The target was a class I SAM-dependent methyltransferase from Methanonatronarchaeia.

Target sequence: MIKKISRYLERRYSNSKFYFKIYATPYIGVLNREIKLSGIKNQEPKKPILNVGCGTMPFTAYYLAKKTGYSVIAIDQNQEMIEKAKKTIKTLEVQNKIQIKKQDAVKTDYSKYQAVFTALHTQPKKQVYRRYLETAEPETPLLIRKPRGLFKNHYDQIDIKPIRCTNHLMLTFDKTCLYMKE

Starting binder sequence: QGADMTRDEFVEAVREAYRIFGGDPDSPLFKAAERYFDDFYDRVSDKASDDTLIIYALRFAADLRFPQ

Predicted starting complex, target first:
Amino acid sequence: MIKKISRYLERRYSNSKFYFKIYATPYIGVLNREIKLSGIKNQEPKKPILNVGCGTMPFTAYYLAKKTGYSVIAIDQNQEMIEKAKKTIKTLEVQNKIQIKKQDAVKTDYSKYQAVFTALHTQPKKQVYRRYLETAEPETPLLIRKPRGLFKNHYDQIDIKPIRCTNHLMLTFDKTCLYMKE
Amino acid sequence: QGADMTRDEFVEAVREAYRIFGGDPDSPLFKAAERYFDDFYDRVSDKASDDTLIIYALRFAADLRFPQ
């Protein structure tokens, strides 16, 4: 059984569109809850959404664009991740809604974005939060994923009290919390 | 109709998927997750099919390899 499973996985892995759909499915519920938490569907889309820490398989950016109709800017600092993410976006034929950029979240001007969705693996989150406070317009939603207890030593966290959180059943994270500049 | 796949076989499926995705299953991150795989299997094995377990193995491996 395991040898057949391994051969199956190897064959299917070469098809990134298939693997994207399989991995991305649990994020349908995650993004529904995060979008509701953010309140962005109750606003007129004047600026794009920012996704910080998009990685090589940008599930979050994909569902943000599809579920909200906003344009999405997805950023990461790792060049190899950016190159792979751009190939994924092209394969999915969504490059008209999603722009992948190499950009440092600690040096970002947050006034350019309608809302900010921050990945679980984003680091250093405290410096990102400070930059967001320095540059964002008032009432710009900032959403931060929180690791499960099992993973607290593997993912960066902030100790700042959120406005509220929503819960998830994901392996690596079980909450997304909302922050908002006054 | 529970699974024919054992707990050890399920955890090995996650390890193989993670390795195929370019992850290191001997890493501290993967080792921290193994208890979750055991706990998950124990919760679902009497209901889940082998095919369902394969899908979850792929998803867990992807969640660790391609963080969001």
């Amino acid at each position: 059984m395991i040898k057949k499973i391994s051969r199956y996985l190897e064959r299917r892995y070469s098809n990134s569109k298939f693997y994207f759909k399989i991995y991305a499915t649990p994020y349908i519920g995650v993004l529904n809850r995060e979008i509701k938490l953010s309140g962005i569907k109750n606003q007129e889309p004047k600026k794009p959404i920012l996704n910080v820490g998009c990685g090589t398989m940008p599930f979050t950016a994909y569902y943000l664009a599809k579920k909200t109709g906003y344009s999405v800017i997805a950023i990461d600092q790792n060049q190899e991740m950016i190159e792979k993410a751009k190939k994924t976006i092209k394969t999915l034929e969504v490059q008209n809604k999603i722009q992948i950029k190499k950009q440092d979240a600690v040096k970002t001007d947050y006034s350019k974005y309608q809302a900010v969705f921050t990945a679980l693996h984003t680091q250093p989150k405290k410096q990102v939060y400070r930059r967001y406070l320095e540059t964002a317009e008032p009432e710009t939603p900032l959403l931060i994923r929180k690791p499960r207890g099992l993973f607290k030593n593997h993912y960066d966290q902030i100790d700042i009290k959120p406005i509220r959180c929503t819960n998830h059943l994901m392996l690596t994270f079980d909450k997304t919390c909302l922050y908002m500049k006054e | 109709q529970g699974a024919d796949m054992t707990r050890d076989e399920f955890v090995e499926a996650v390890r193989e998927a993670y390795r195929i995705f370019g992850g290191d299953p001997d890493s501290p991150l993967f080792k921290a997750a193994e208890r979750y795989f055991d706990d998950f299997y124990d919760r679902v094995s009497d209901k889940a099919s082998d095919d369902t377990l394969i899908i979850y193995a792929l998803r867990f491996a992807a969640d660790l390899r391609f963080p969001q």

All structures and outcomes described here were computed, and none has been confirmed by experiment.

The substitution I20Q, in the binder's first helix, was evaluated for its effect on binding, and the prediction was favorable. Isoleucine had rested against target L9 and E10, whereas glutamine retained only L9. Elsewhere, binder D51 formed a salt bridge with target K4 and binder F21 reached target L9. A polar side chain may have suited this partly charged surface, although the local contacts alone did not explain the gain. This variant became the reference.

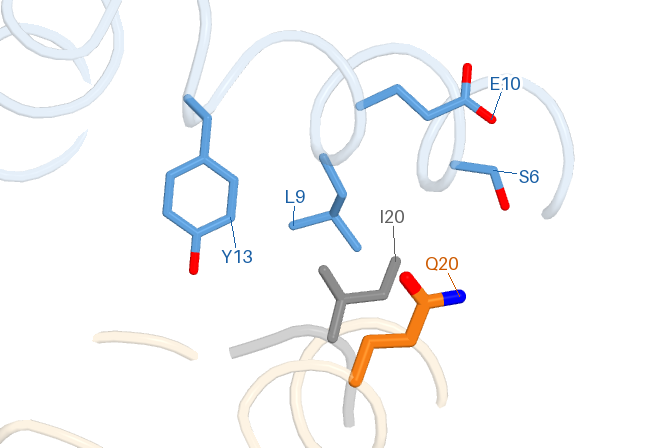
I20Q near target S6, L9, E10 and Y13, with the old side chain in gray, the new one in orange and target residues in blue. These views use one predicted model apiece and draw its polar contacts as dashes; the description keeps to bonds found in a majority of the models.

With R59Q, in the third helix, predicted affinity was maintained. Like arginine, glutamine hydrogen-bonded to the backbone of target I22 and lay against P26, and it added side-chain contact with I22. Either residue can donate a hydrogen bond, so the positive charge appeared dispensable. The reference was unchanged.

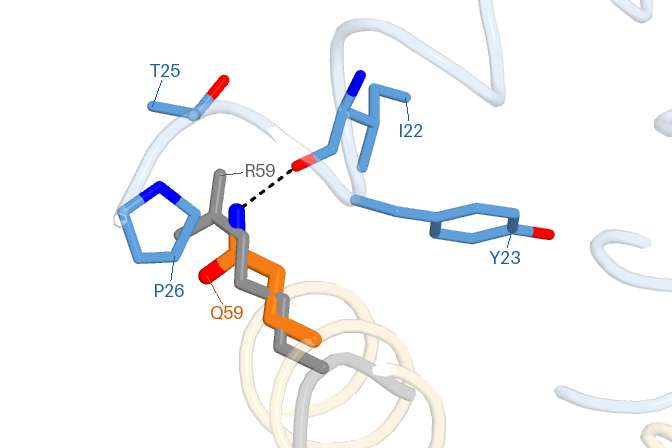
R59Q beside target I22, Y23, T25 and P26.

Under the paired substitutions F60Y and D63E, both in the third helix, the modelled interaction was favored. Tyrosine preserved the phenylalanine's contact with target L171. Aspartate had hydrogen-bonded to target Y27, but the longer glutamate settled against target M170, L171 and T172, bonding to the backbone of L171 and T172 and to the T172 side chain. A carboxylate is well suited to such loop amide and hydroxyl groups, though this variant could not separate the two substitutions. Both entered the reference.

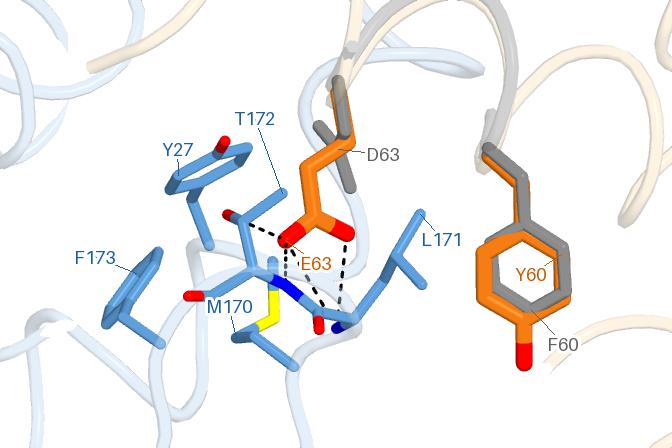
F60Y and D63E with target Y27, M170, L171, T172 and F173.

When R59Q was made on this new reference, the complex was predicted to form as readily as before. Glutamine again held the hydrogen bond to the target I22 backbone and the contacts with I22 and P26, giving up only T25. That contact seemed to matter little, and arginine was retained.

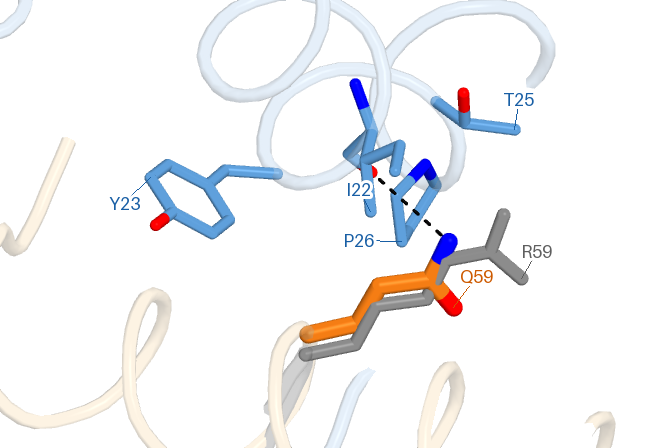
R59Q among target I22, Y23, T25 and P26.

With L53V, also in the third helix, binding was expected to be comparable. Neither leucine nor the smaller valine engaged the target consistently. Binder A32, R35 and Y36 gained contact with target L150, while binder E16 and F37 lost contacts of their own. These indirect shifts brought no net benefit, and the variant was set aside.

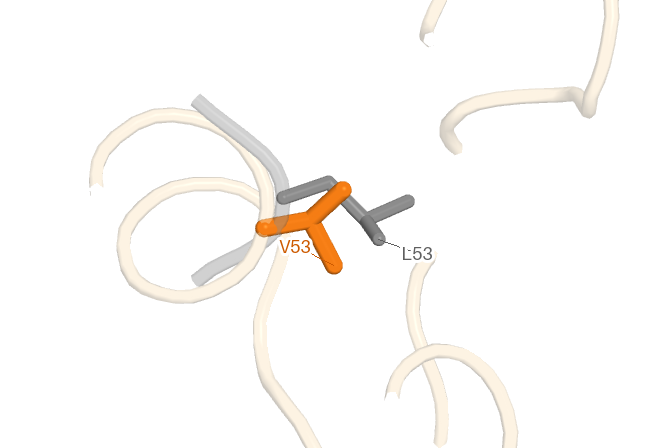
L53V, with no target residue near enough to be drawn.

A33V and R35P were evaluated together in the second helix, and the prediction was unfavorable. Valine kept the alanine's contacts with target F151 and L171 and added L150, while position 35 had no stable partner before or after. Binder L29 lost contact with target Y155. Proline lacks the amide hydrogen that helical bonding requires, and branched valine favors helices less than alanine does, so either could have disturbed this segment. Neither was kept.

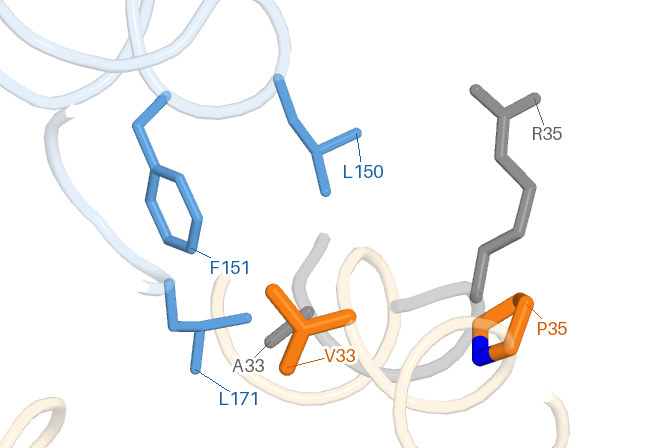
A33V and R35P with target L150, F151 and L171.

After D50S, in the third helix, computed affinity held steady. Aspartate had formed a salt bridge with target K4, whereas the short, neutral serine only grazed M1 and K4. Exposed ion pairs compete with water, which may explain why this one was expendable. The reference stood.

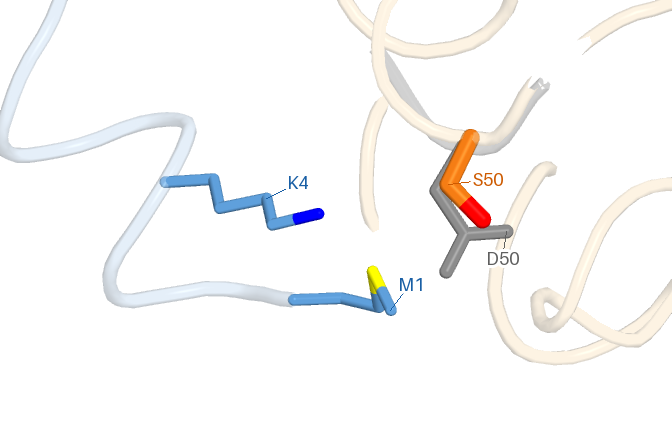
D50S beside target M1 and K4.

Under the L29Y variant, in the second helix, the modelled interaction was essentially unaffected. Tyrosine lay against the same target residues as leucine, namely F151, H154 and Y155, and added a hydrogen bond to Y155. This aromatic patch seemed equally well served by either side chain, and leucine remained.

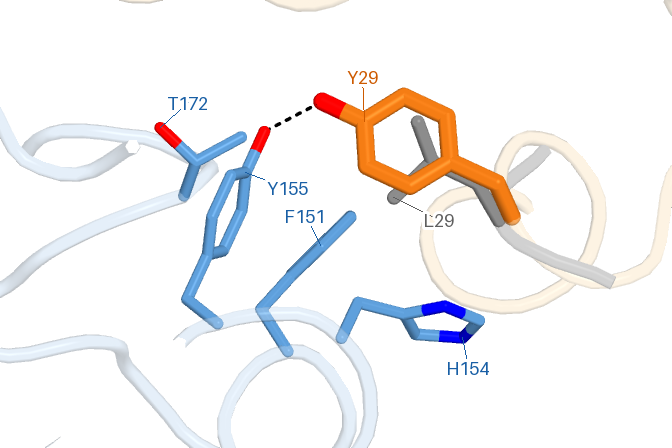
L29Y with target F151, H154, Y155 and T172.

When the binder underwent R35A and I55Y, the complex was expected to form about as readily. Neither original residue had a lasting target contact; alanine made none either, and tyrosine merely brushed target T25. Binder R59 lost its hydrogen bond to the target I22 backbone without evident net cost. The tolerance of alanine at position 35 suggested that the earlier setback had not come simply from removing arginine. The pair was not adopted.

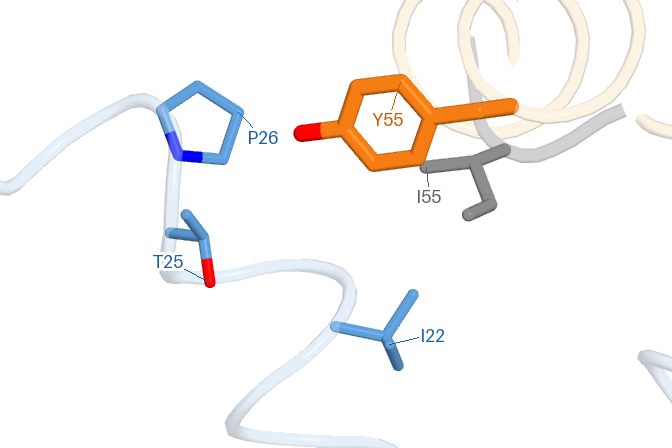
I55Y near target I22, T25 and P26.

With F37I, in the second helix, binding was predicted to be better. Phenylalanine had touched target L171, yet isoleucine made no persistent target contact. Instead, the neighboring binder Y36 gained a hydrogen bond to the backbone of target L150 and contact with F151. The benefit was therefore probably indirect, with the smaller side chain perhaps letting the helix seat Y36 more closely. This variant became the reference.

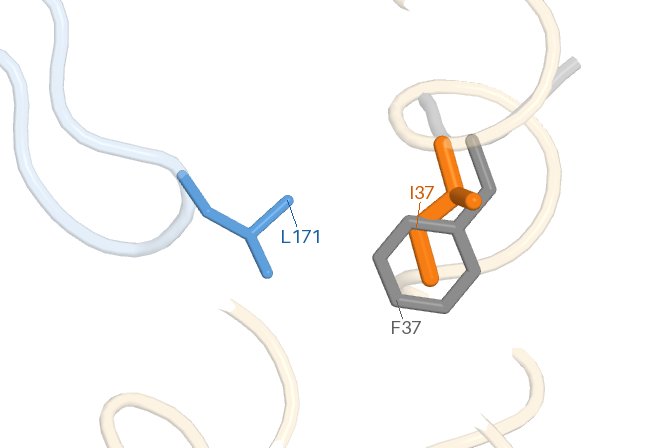
F37I beside target L171.

Q20E was evaluated next, and its predicted effect was neutral. In the current reference, binder Q20 touched target L9 and hydrogen-bonded to R12 through both its backbone and its side chain. Glutamate preserved the L9 contact and the backbone bond and formed a salt bridge with R12, while binder E16 and A17 lost contact with target I2 and I5, respectively. A neutral polar partner seemed sufficient for the arginine, and glutamine was kept.

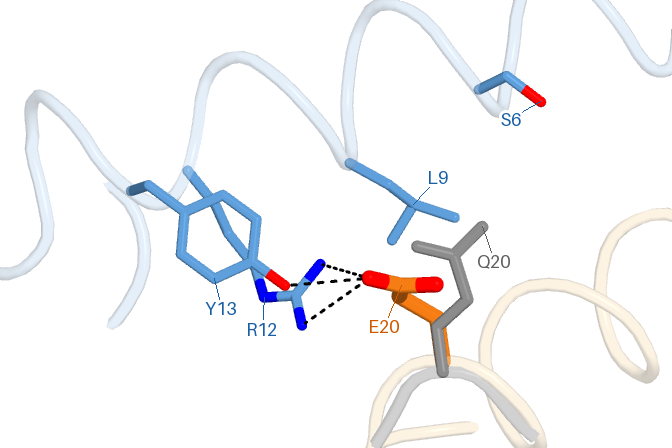
Q20E with target S6, L9, R12 and Y13.

Following F21L, in the first helix, modelled affinity was maintained. The phenylalanine ring had rested on target L9 and Y23, whereas leucine met R12 instead. The ring thus appeared less important than its hydrophobic contacts implied. The reference was unchanged.

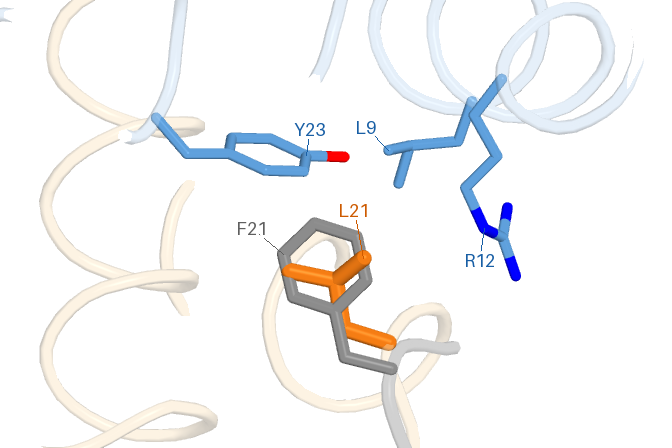
F21L near target L9, R12 and Y23.

Under the combination of I55M and E63Q, the interaction was predicted to be disfavored. Methionine made fuller contact with target I22 than isoleucine had. Glutamine retained target M170 and the hydrogen bond to the L171 backbone but lost the glutamate's bonds to T172, and binder Y36 disengaged from target L150 and F151. Replacing an acceptor oxygen with an amide nitrogen plausibly weakened the hold on the loop, although a contribution from methionine could not be excluded. Both were discarded.

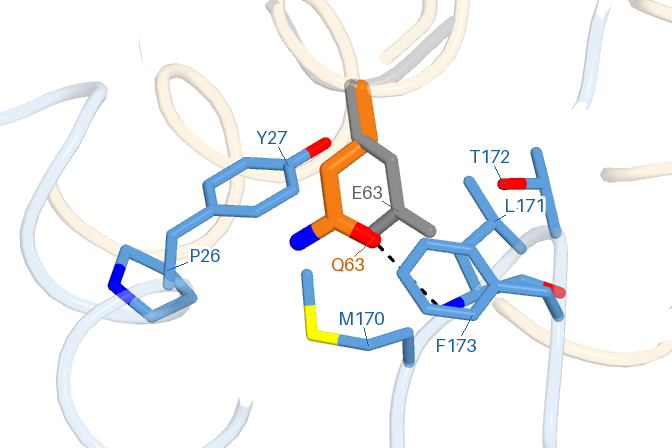
E63Q with target P26, Y27, M170, L171, T172 and F173.

When the binder underwent the reversion E63D alone, the complex was predicted to form less readily. Aspartate returned to hydrogen-bonding with target Y27 and gave up the glutamate's contacts with M170, L171 and T172. Because the charge was conserved and binder Y60 remained, this variant pointed to side-chain reach as the deciding property and supported a role for D63E in the earlier paired gain. Glutamate stayed in the reference.

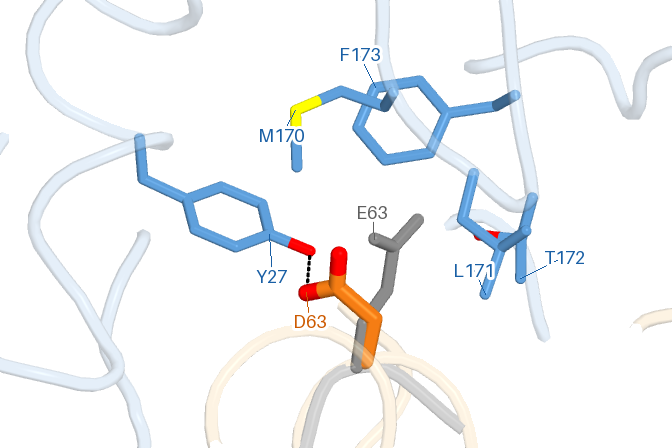
E63D with target Y27, M170, L171, T172 and F173.

With F21A, binding was expected to be comparable. Alanine lost the ring's contacts with target L9 and Y23 and made only glancing contact with R12. Together with the leucine variant, this suggested that position 21 contributed little despite lying at the interface. Phenylalanine was retained.

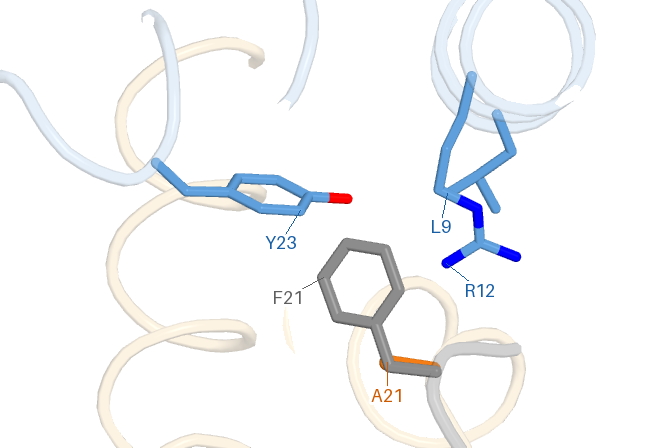
F21A near target L9, R12 and Y23.

F66W, in the binder's C-terminal loop, was evaluated, and the prediction was neutral. Phenylalanine had contacted target M57, and the larger indole extended to Y23 and F59 as well. Meanwhile, binder A17, R59 and Q68 each lost an interaction, which may have offset the added hydrophobic contact. The substitution was not carried forward.

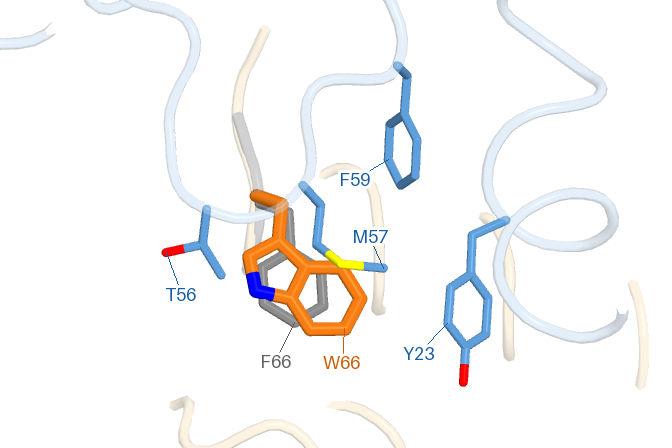
F66W with target Y23, T56, M57 and F59.

The best design overall carried I20Q, F37I, F60Y and D63E. It was predicted to bind far better than the starting binder, and its interface was modelled with confidence.

Final binder sequence: QGADMTRDEFVEAVREAYRQFGGDPDSPLFKAAERYIDDFYDRVSDKASDDTLIIYALRYAAELRFPQ

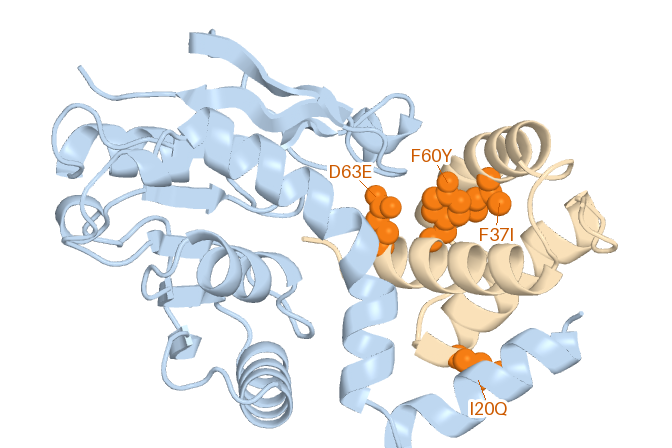
The whole final complex, with the target in pale blue, the binder in pale orange and side chains differing from the start as orange spheres.

The predictions most clearly favored glutamate at binder position 63, long enough to bring its carboxylate to the target loop at L171 and T172. They also favored glutamine or glutamate at position 20, facing target L9 and R12, and isoleucine over phenylalanine at 37, apparently helping binder Y36 meet target L150 and F151. Leucine or tyrosine suited position 29, against target F151, H154 and Y155. Arginine or glutamine served at 59, beside target I22 and P26, and aromatic residues fitted at 60 and 66, against target L171 and M57, respectively.

Other parts of the modelled interface were never varied, so their requirements remained untested. Binder I54 and L58 covered the target helix around I5 and Y8, binder L64 lay on target F151 and L171, and binder Q68 hydrogen-bonded to the target loop around M57 to T60, as well as to L120 and R145.

The predictions were indifferent to the bulk of residue 21, to the salt bridge at 50 and to extra aromatic surface at 29 or 66. They argued against aspartate at 63, against glutamine there when paired with methionine at 55, and against combining valine at 33 with proline at 35 in the binder's second helix.